Biochemist: The residue that stands out on this target, glutaredoxin from Endozoicomonas montiporae, is a tyrosine that both chains of an antibody Fv touch in the starting model. Here are the two molecules, with residues numbered sequentially along each chain.

Target: MRITMVKKRMADGLHCKKCIDVQKRLEESGFVSRITHFADYVENDAGSEGALLADYYQVDKAPFFIVEEEGKEARIYTIYFKLVKDVLEKTAA

Starting antibody, heavy and light chains: VH: QVQLQQPGAELVKPGTSMKLSCKASGYTGTSYRMHWVKQRPGQGLEWIGMIRESNGETKYNENFKSKATLTVDKSSSTAYMQFSSLTSEDSAVYYCVRMPRVDEGVYRPKEYWGQGTTLTVSS VL: DIVLTQSPASLAVSLGQRATISCRASESDNEYLAFFLHWYQQKPGQPPKLLIFRGSYRASGIPVRFSGSGSRTDFTLTINPVEADDVATYYCHQHILSQNTFGSGTKLEIK

The predicted pose of the binder on its target:
């Protein structure tokens, strides 16, 4: 299982407030190690990895998560609590 | 199941303007991007532009910026492409292509194509 | 803008043999171009149908005899074995940075 977290990086170089809050929740819950890849959506850089992923998946929110498993279609989560309930709590690390 | 309904054919005179419609049925509630594609008889595909349903943002192929205007009507689930001043070069099949996605849940690279409108611009 | 050059323009293949269609991008050094590179099948009088997305992934319901490969600027669609139902025109398409372009098309016929 591959889990990519896409975070928005603002023009000042800092991640967006929601991205920081969700990152903190991942760390406090002990789930942060379940995230296999981090991608930055850099504000004003449409070629950044996170911006390309957001464009491809047509996601307008940050942060978001892409959950990929062999032989299954990708799953998109824009709500942290739902990722936890549907994926992180249901599967062992 | 999403279906896109386009008029089968339109016959118009040069110099007029007109609006092609693309109406969705069998479907509710998701943000989408609507693309428009031109194909002249026996020729390849040309991308005209895209409109984001949620906020009306558009992106156009440079070759079509002065020819086409894209709009959406959320209440009727209908997308439109309006032509300025038609010429014989505008005679083609025009497809609408709905690129829906679920903000949450399974991503499926599903696109829904209309059957196309055959536009004939003739005196 | 990225120009997609397809070759050959037409191809005649015997039933049961392999067909190979090439698509080359002109002006991208972006490592993610493959992510936005897709293949379509169009039969006469019908709209295009998605076959391959992200350069190599089959769309839902597409038989395993269709495969895509390639990286950076060079991409290939392979049909093996070719069946009678595969008579169509095939297009590559890319949409990186919301700039959409199609290849010129390759017409596949059975000889």

Biochemist: That tyrosine is Y56. What surrounds it, and how far can we trust the picture?

Structural biologist: Y56 sits beside Y57, near the nonpolar L52 and L53, with acidic E49, D55, E68 and E73 and basic K82 also in the site. H:Y107, L:F36 and L:R54 all touch Y56. Both the structures and the effects on binding discussed here are calculated; nothing has been measured in a laboratory. Binder residues carry H: or L:, and target residues have no prefix.

Biochemist: Start with the third heavy-chain loop, CDR-H3. The first mutant carries H:V106G, and V106 lies against E73. What does losing that side chain do?

Structural biologist: The substitution is computed to be neutral, so the working design stays as it was. G106 makes only slight contact with A74, R75 and I76, while neighboring H:V102 and H:E104 gain contacts with I76 and I79. A likely reason is that a small nonpolar side chain gains little from charged E73, so little is lost with it.

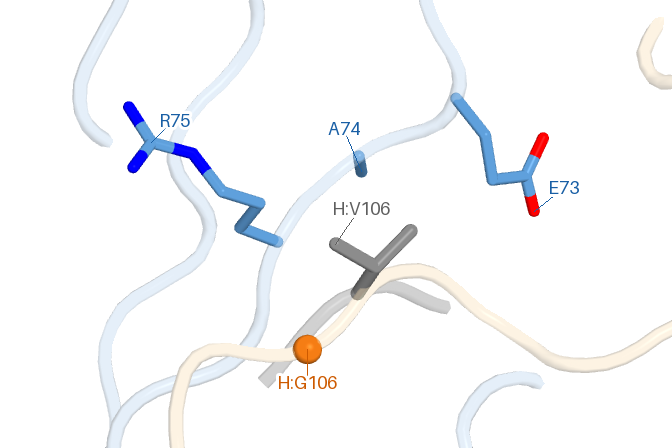
Close-up of H:V106G with target residues E73, A74 and R75; the old side chain is gray, the new one orange and the target blue. Here and below, any dashes link polar atoms that lie close in one sampled model; only those that persist from model to model count as bonds in the text.

Biochemist: Next, a double mutant: H:R33K in CDR-H1 and H:Y107W in CDR-H3. R33 forms a salt bridge with D55 and touches Q58. Y107 lies against Y56, Y57 and I76, and its backbone hydrogen-bonds with that of A74.

Structural biologist: Computed binding stays about level, and neither substitution is carried forward. K33 keeps the salt bridge and the Q58 contact, and W107 keeps every contact Y107 had. Presumably this is because each swap preserves the key property: positive charge at 33, a large aromatic ring at 107.

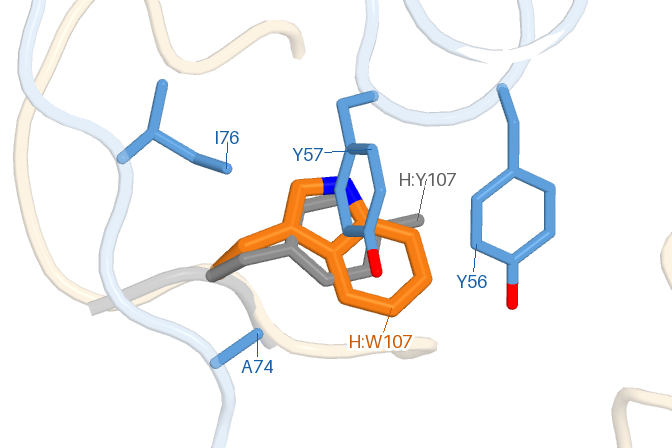
Close-up of H:Y107W with target residues Y56, Y57, A74 and I76.

Biochemist: Now H:E104T, also in CDR-H3. What does the glutamate do before the change?

Structural biologist: Its side chain touches Y77 and K82, and hydrogen-bonds to T78 and to the backbone of T78 and I79. The predicted effect of threonine is negative, so E104 stays. The model doesn't place T104 reliably, so its new contacts can't be read. Threonine is shorter and uncharged, and it probably cannot replace an acid that reaches several partners near a lysine.

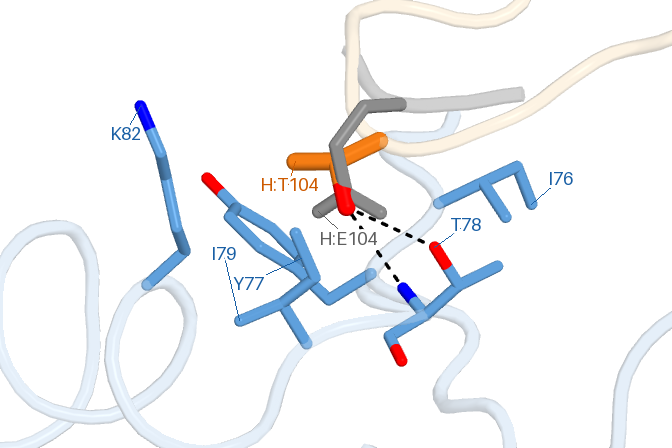
Close-up of H:E104T with target residues I76, Y77, T78, I79 and K82.

Biochemist: Then H:R108Q, further along the same loop. R108 has a salt bridge with E73. Does the charge matter?

Structural biologist: Not detectably here: the mutant is about as likely to bind as the working design, by the model, and the arginine is retained. Q108 still touches E73 and hydrogen-bonds to it. Elsewhere, H:R33 gains a salt bridge with D60 while L:R54 loses the one with E68. Polar glutamine can still satisfy E73 to some degree, which may be why the change costs so little.

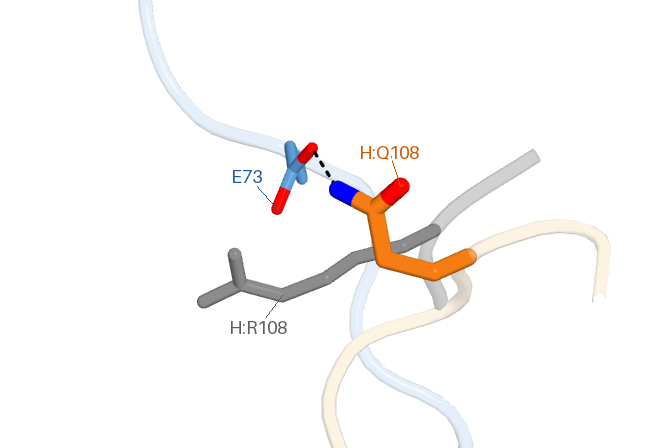
Close-up of H:R108Q with target residue E73.

Biochemist: The next mutant is H:G105L. Glycine has no side chain, so what is its role?

Structural biologist: Its backbone hydrogen-bonds with the backbone of I76. Leucine is predicted to be deleterious, and the working design keeps G105. The position of L105 is too uncertain to list contacts. The added bulk plausibly doesn't fit where the two backbones run so close.

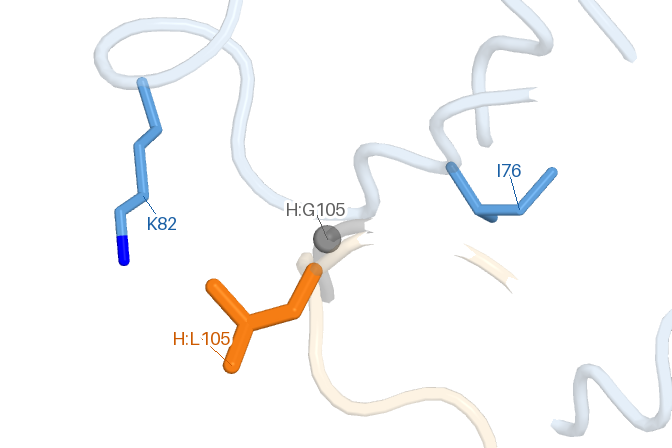
Close-up of H:G105L with target residues I76 and K82.

Biochemist: Another pair: H:D103P in CDR-H3 and L:I96L in CDR-L3. D103 has only slight contact with I76 and T78, and L:I96 rests against L52.

Structural biologist: Computed binding goes up, and both substitutions enter the working design. P103 has no lasting contact with the target, and L96 still covers L52. L:F35 now also reaches Y57, although H:R101 loses Q58. The added aromatic contact may help, but the pair can't be separated, so neither change earns the credit alone.

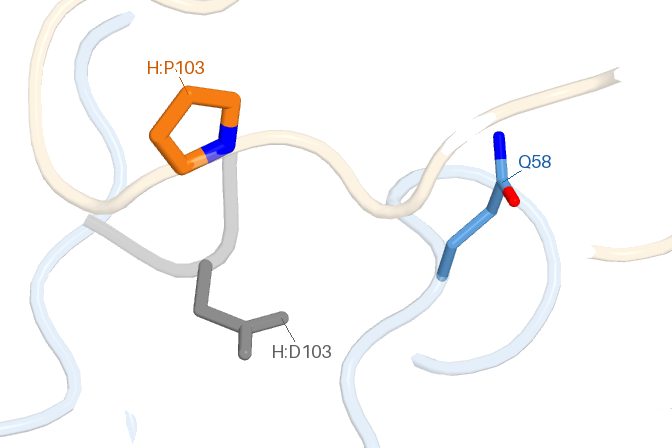
Close-up of H:D103P with target residue Q58.

Biochemist: On that updated design, take H:P100K in CDR-H3 with L:N30D in CDR-L1. P100 grazes Q58, and N30 grazes G47 and L52.

Structural biologist: This mutant is much less likely to bind, by the model, and both original residues stay. Neither new side chain is placed with confidence. The old contacts were slight, so they don't explain so large a drop, and the pairing hides which substitution is responsible.

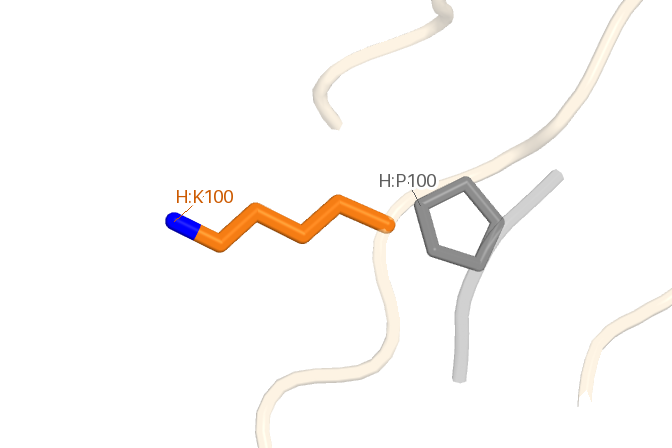
Close-up of H:P100K, with no target residue near enough to be drawn.

Biochemist: Back to two familiar positions, changed together: H:E104Y and H:Y107V. What do they hold in the current working design?

Structural biologist: E104 touches Y77 and I79, and its side chain hydrogen-bonds to T78 and to the backbone of T78 and I79. Y107 lies against Y56, Y57 and A74, with hydrogen bonds to the backbone of Y56 and A74. The double substitution is computed to be strongly unfavorable, and neither change is kept. The new contacts are unreliable. The mutant gives up an acid and an aromatic ring at once, a plausible reason for the loss, though the shares can't be assigned.

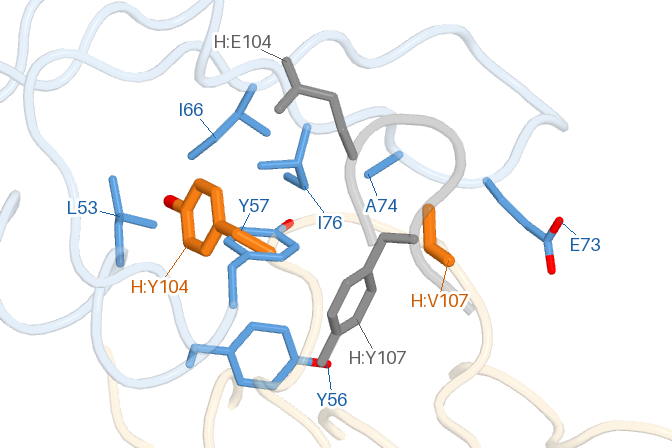
Close-up of H:E104Y and H:Y107V, the variant laid onto the earlier design's pose, with target residues L53, Y56, Y57, I66, E73, A74 and I76.

Biochemist: On the light chain, consider L:L97S in CDR-L3. L97 covers A46 and L52.

Structural biologist: Computed binding goes down, and leucine remains. S97 keeps no lasting contact with the target, although L:H38 gains one with Y56. Serine is small and polar, so it likely can't replace leucine against a nonpolar patch.

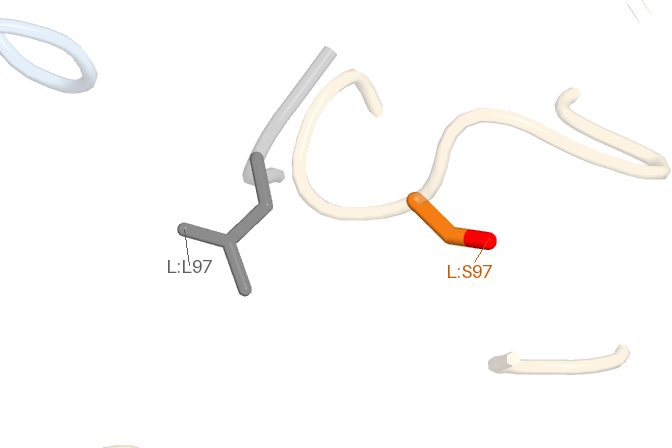
Close-up of L:L97S, the old binder laid onto the new pose, with no target residue near enough to be drawn.

Biochemist: Now H:V106G again, this time in a working design that carries H:P103 and L:L96. Here V106 touches E73 and R75.

Structural biologist: In this setting the substitution is predicted to be beneficial, and G106 is carried forward. Its backbone now hydrogen-bonds with that of I76, a bond absent when the same change was made in the starting design. H:V102 gains Y57 and I76, while H:Y107 moves off Y56 and Y57 and onto E73. The extra backbone bond may account for the gain. The comparison also shows that a substitution's value can depend on the design around it.

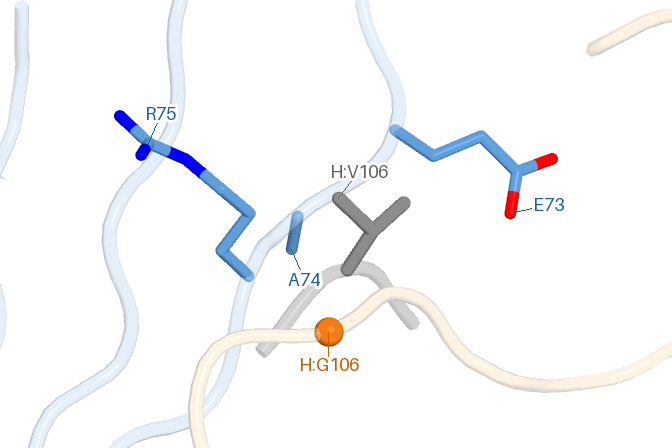
Close-up of H:V106G in the updated design with target residues E73, A74 and R75.

Biochemist: H:V102 has just picked up Y57 and I76. What about H:V102P?

Structural biologist: The predicted effect is positive, so P102 joins the working design. Proline touches the same two residues as valine did. H:R101 regains Q58, while H:R108 loses a hydrogen bond to the backbone of Y56. Those contacts largely balance and don't clearly explain the improvement.

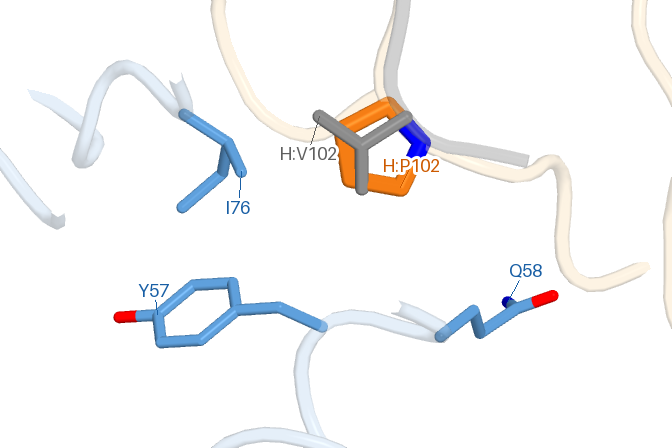
Close-up of H:V102P with target residues Y57, Q58 and I76.

Biochemist: Next come two changes in CDR-L1: L:F36V and L:H38N. F36 lies against L52 and Y56, and H38 just reaches Y56.

Structural biologist: Together they are computed to be unfavorable, and both original residues stay. Neither V36 nor N38 holds a lasting contact. Losses also appear elsewhere: the backbone bond between H:G106 and I76, the L:Y32 bond to E49, and the L:F35 contact with Y57. Valine is smaller than phenylalanine and not aromatic, so it may not fill the space beside Y56, but the pair leaves that unproven.

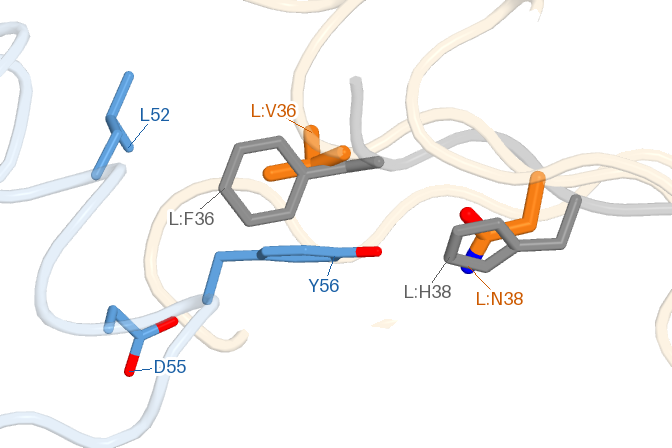
Close-up of L:F36V and L:H38N with target residues L52, D55 and Y56.

Biochemist: In CDR-L3, try L:H95W with L:S98Y. H95 touches Y56, and S98 has slight contact with D55.

Structural biologist: The mutant is predicted to be neutral, so neither substitution is adopted. W95 now only grazes D55. Y98 covers A46, G47 and L52, and its backbone hydrogen-bonds to D55. In exchange, L:L97 leaves A46 and L52, and L:Y32 loses its bond to E49. The new aromatic contact probably just offsets those losses.

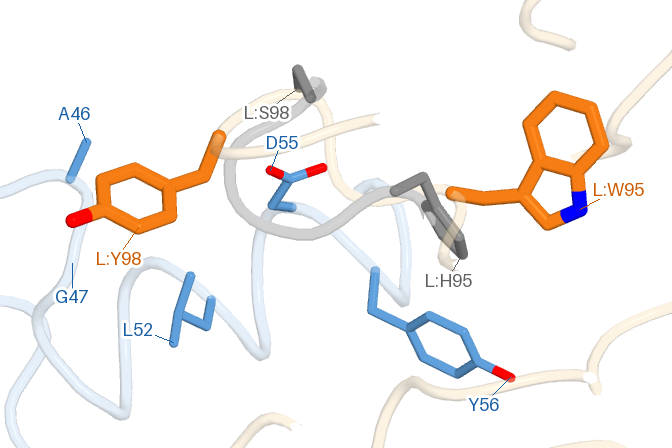
Close-up of L:H95W and L:S98Y with target residues A46, G47, L52, D55 and Y56.

Biochemist: Two residues share the number 32. What if H:Y32F and L:Y32D are made together? H:Y32 only brushes Q58, whereas L:Y32 hydrogen-bonds to E49 and covers L52.

Structural biologist: Computed binding drops sharply, and both tyrosines stay. H:F32 still brushes Q58, but L:D32 has no lasting contact, and the backbone bond between H:G106 and I76 is gone. A small acid near E49 is a poor match in both size and charge, so L:Y32D is the likelier cause, though no mutant tests it alone.

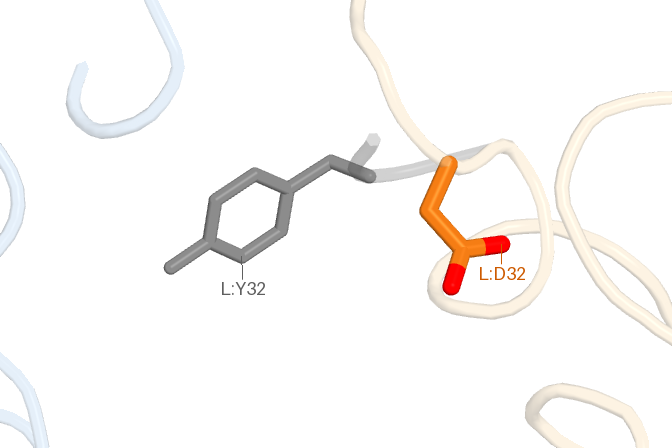
Close-up of L:Y32D, the old binder laid onto the new pose, with no target residue near enough to be drawn.

Biochemist: Beside it in CDR-L1 is L:E31, which has no lasting contact with the target. What does L:E31I do?

Structural biologist: It leaves the prediction essentially unchanged, and glutamate is kept. I31 makes no lasting contact either, which fits a position that plays little direct part in the interface.

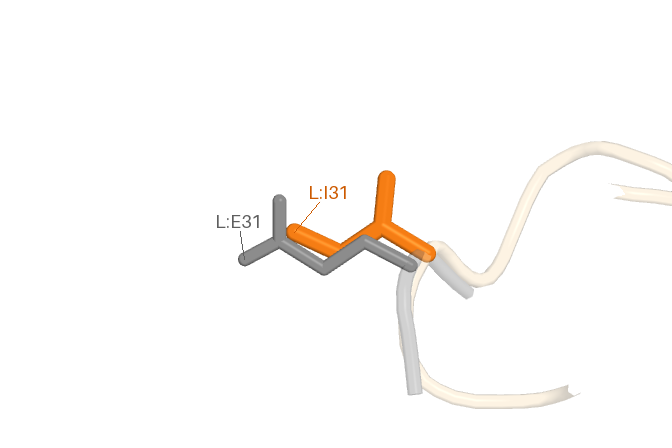
Close-up of L:E31I, with no target residue near enough to be drawn.

Biochemist: Finally for this loop and CDR-L1 together: H:P102I with L:F36S. P102 touches Y57 and I76, and F36 touches L52 and Y56.

Structural biologist: The pair is predicted to be strongly deleterious, and the working design is unchanged. I102 touches the same residues as P102, but S36 loses contact altogether. Backbone hydrogen bonds from H:M99 and H:P100 to Q58 also vanish, as does the one from the H:R101 side chain to the backbone of Q58. Small, polar serine is a poor stand-in for phenylalanine beside L52 and Y56, which may contribute, but the two effects can't be separated.

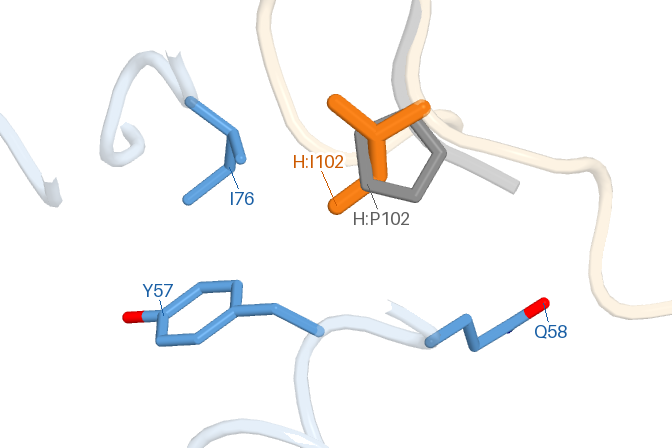
Close-up of H:P102I with target residues Y57, Q58 and I76.

Biochemist: So which design ends up best?

Structural biologist: The one carrying H:V102P, H:D103P, H:V106G and L:I96L. It is much more likely to bind than the starting antibody, by the model, and its interface is predicted with confidence.

Best design, heavy and light chains: VH: QVQLQQPGAELVKPGTSMKLSCKASGYTGTSYRMHWVKQRPGQGLEWIGMIRESNGETKYNENFKSKATLTVDKSSSTAYMQFSSLTSEDSAVYYCVRMPRPPEGGYRPKEYWGQGTTLTVSS VL: DIVLTQSPASLAVSLGQRATISCRASESDNEYLAFFLHWYQQKPGQPPKLLIFRGSYRASGIPVRFSGSGSRTDFTLTINPVEADDVATYYCHQHLLSQNTFGSGTKLEIK

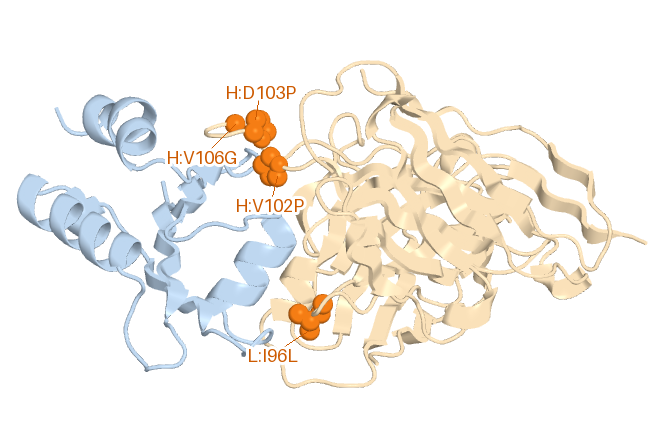
The whole final complex, with the target pale blue, the binder pale orange and the side chains that differ from the start shown as orange spheres.

Biochemist: What does this target want from a binder?

Structural biologist: The predictions favor a CDR-H3 that lies along the strand residues near I76, with an acid at H:104 for T78, I79 and the K82 side. Threonine there is unfavorable by itself. H:105 should stay glycine, since leucine is predicted to hurt. Glycine at H:106 is neutral in the starting design and helpful in the later one. Proline at H:102 improves on valine, while isoleucine was tried only alongside a light-chain change.

Biochemist: And the charged and aromatic positions?

Structural biologist: Keep a positive charge at H:33 for D55; lysine seems to serve as well as arginine. H:107 tolerates tyrosine or tryptophan, while valine appears only in a poor double mutant. H:108 accepts arginine or glutamine opposite E73, at least in the starting design.

On the light chain, the predictions favor a nonpolar residue at L:97 over serine for A46 and L52, and leucine at L:96 keeps L52 covered. They also point, less firmly, to phenylalanine at L:36 beside L52 and Y56, and tyrosine at L:32 near E49. Avoid small polar replacements on the nonpolar patch, bulk at H:105 and, more tentatively, an added acid near E49.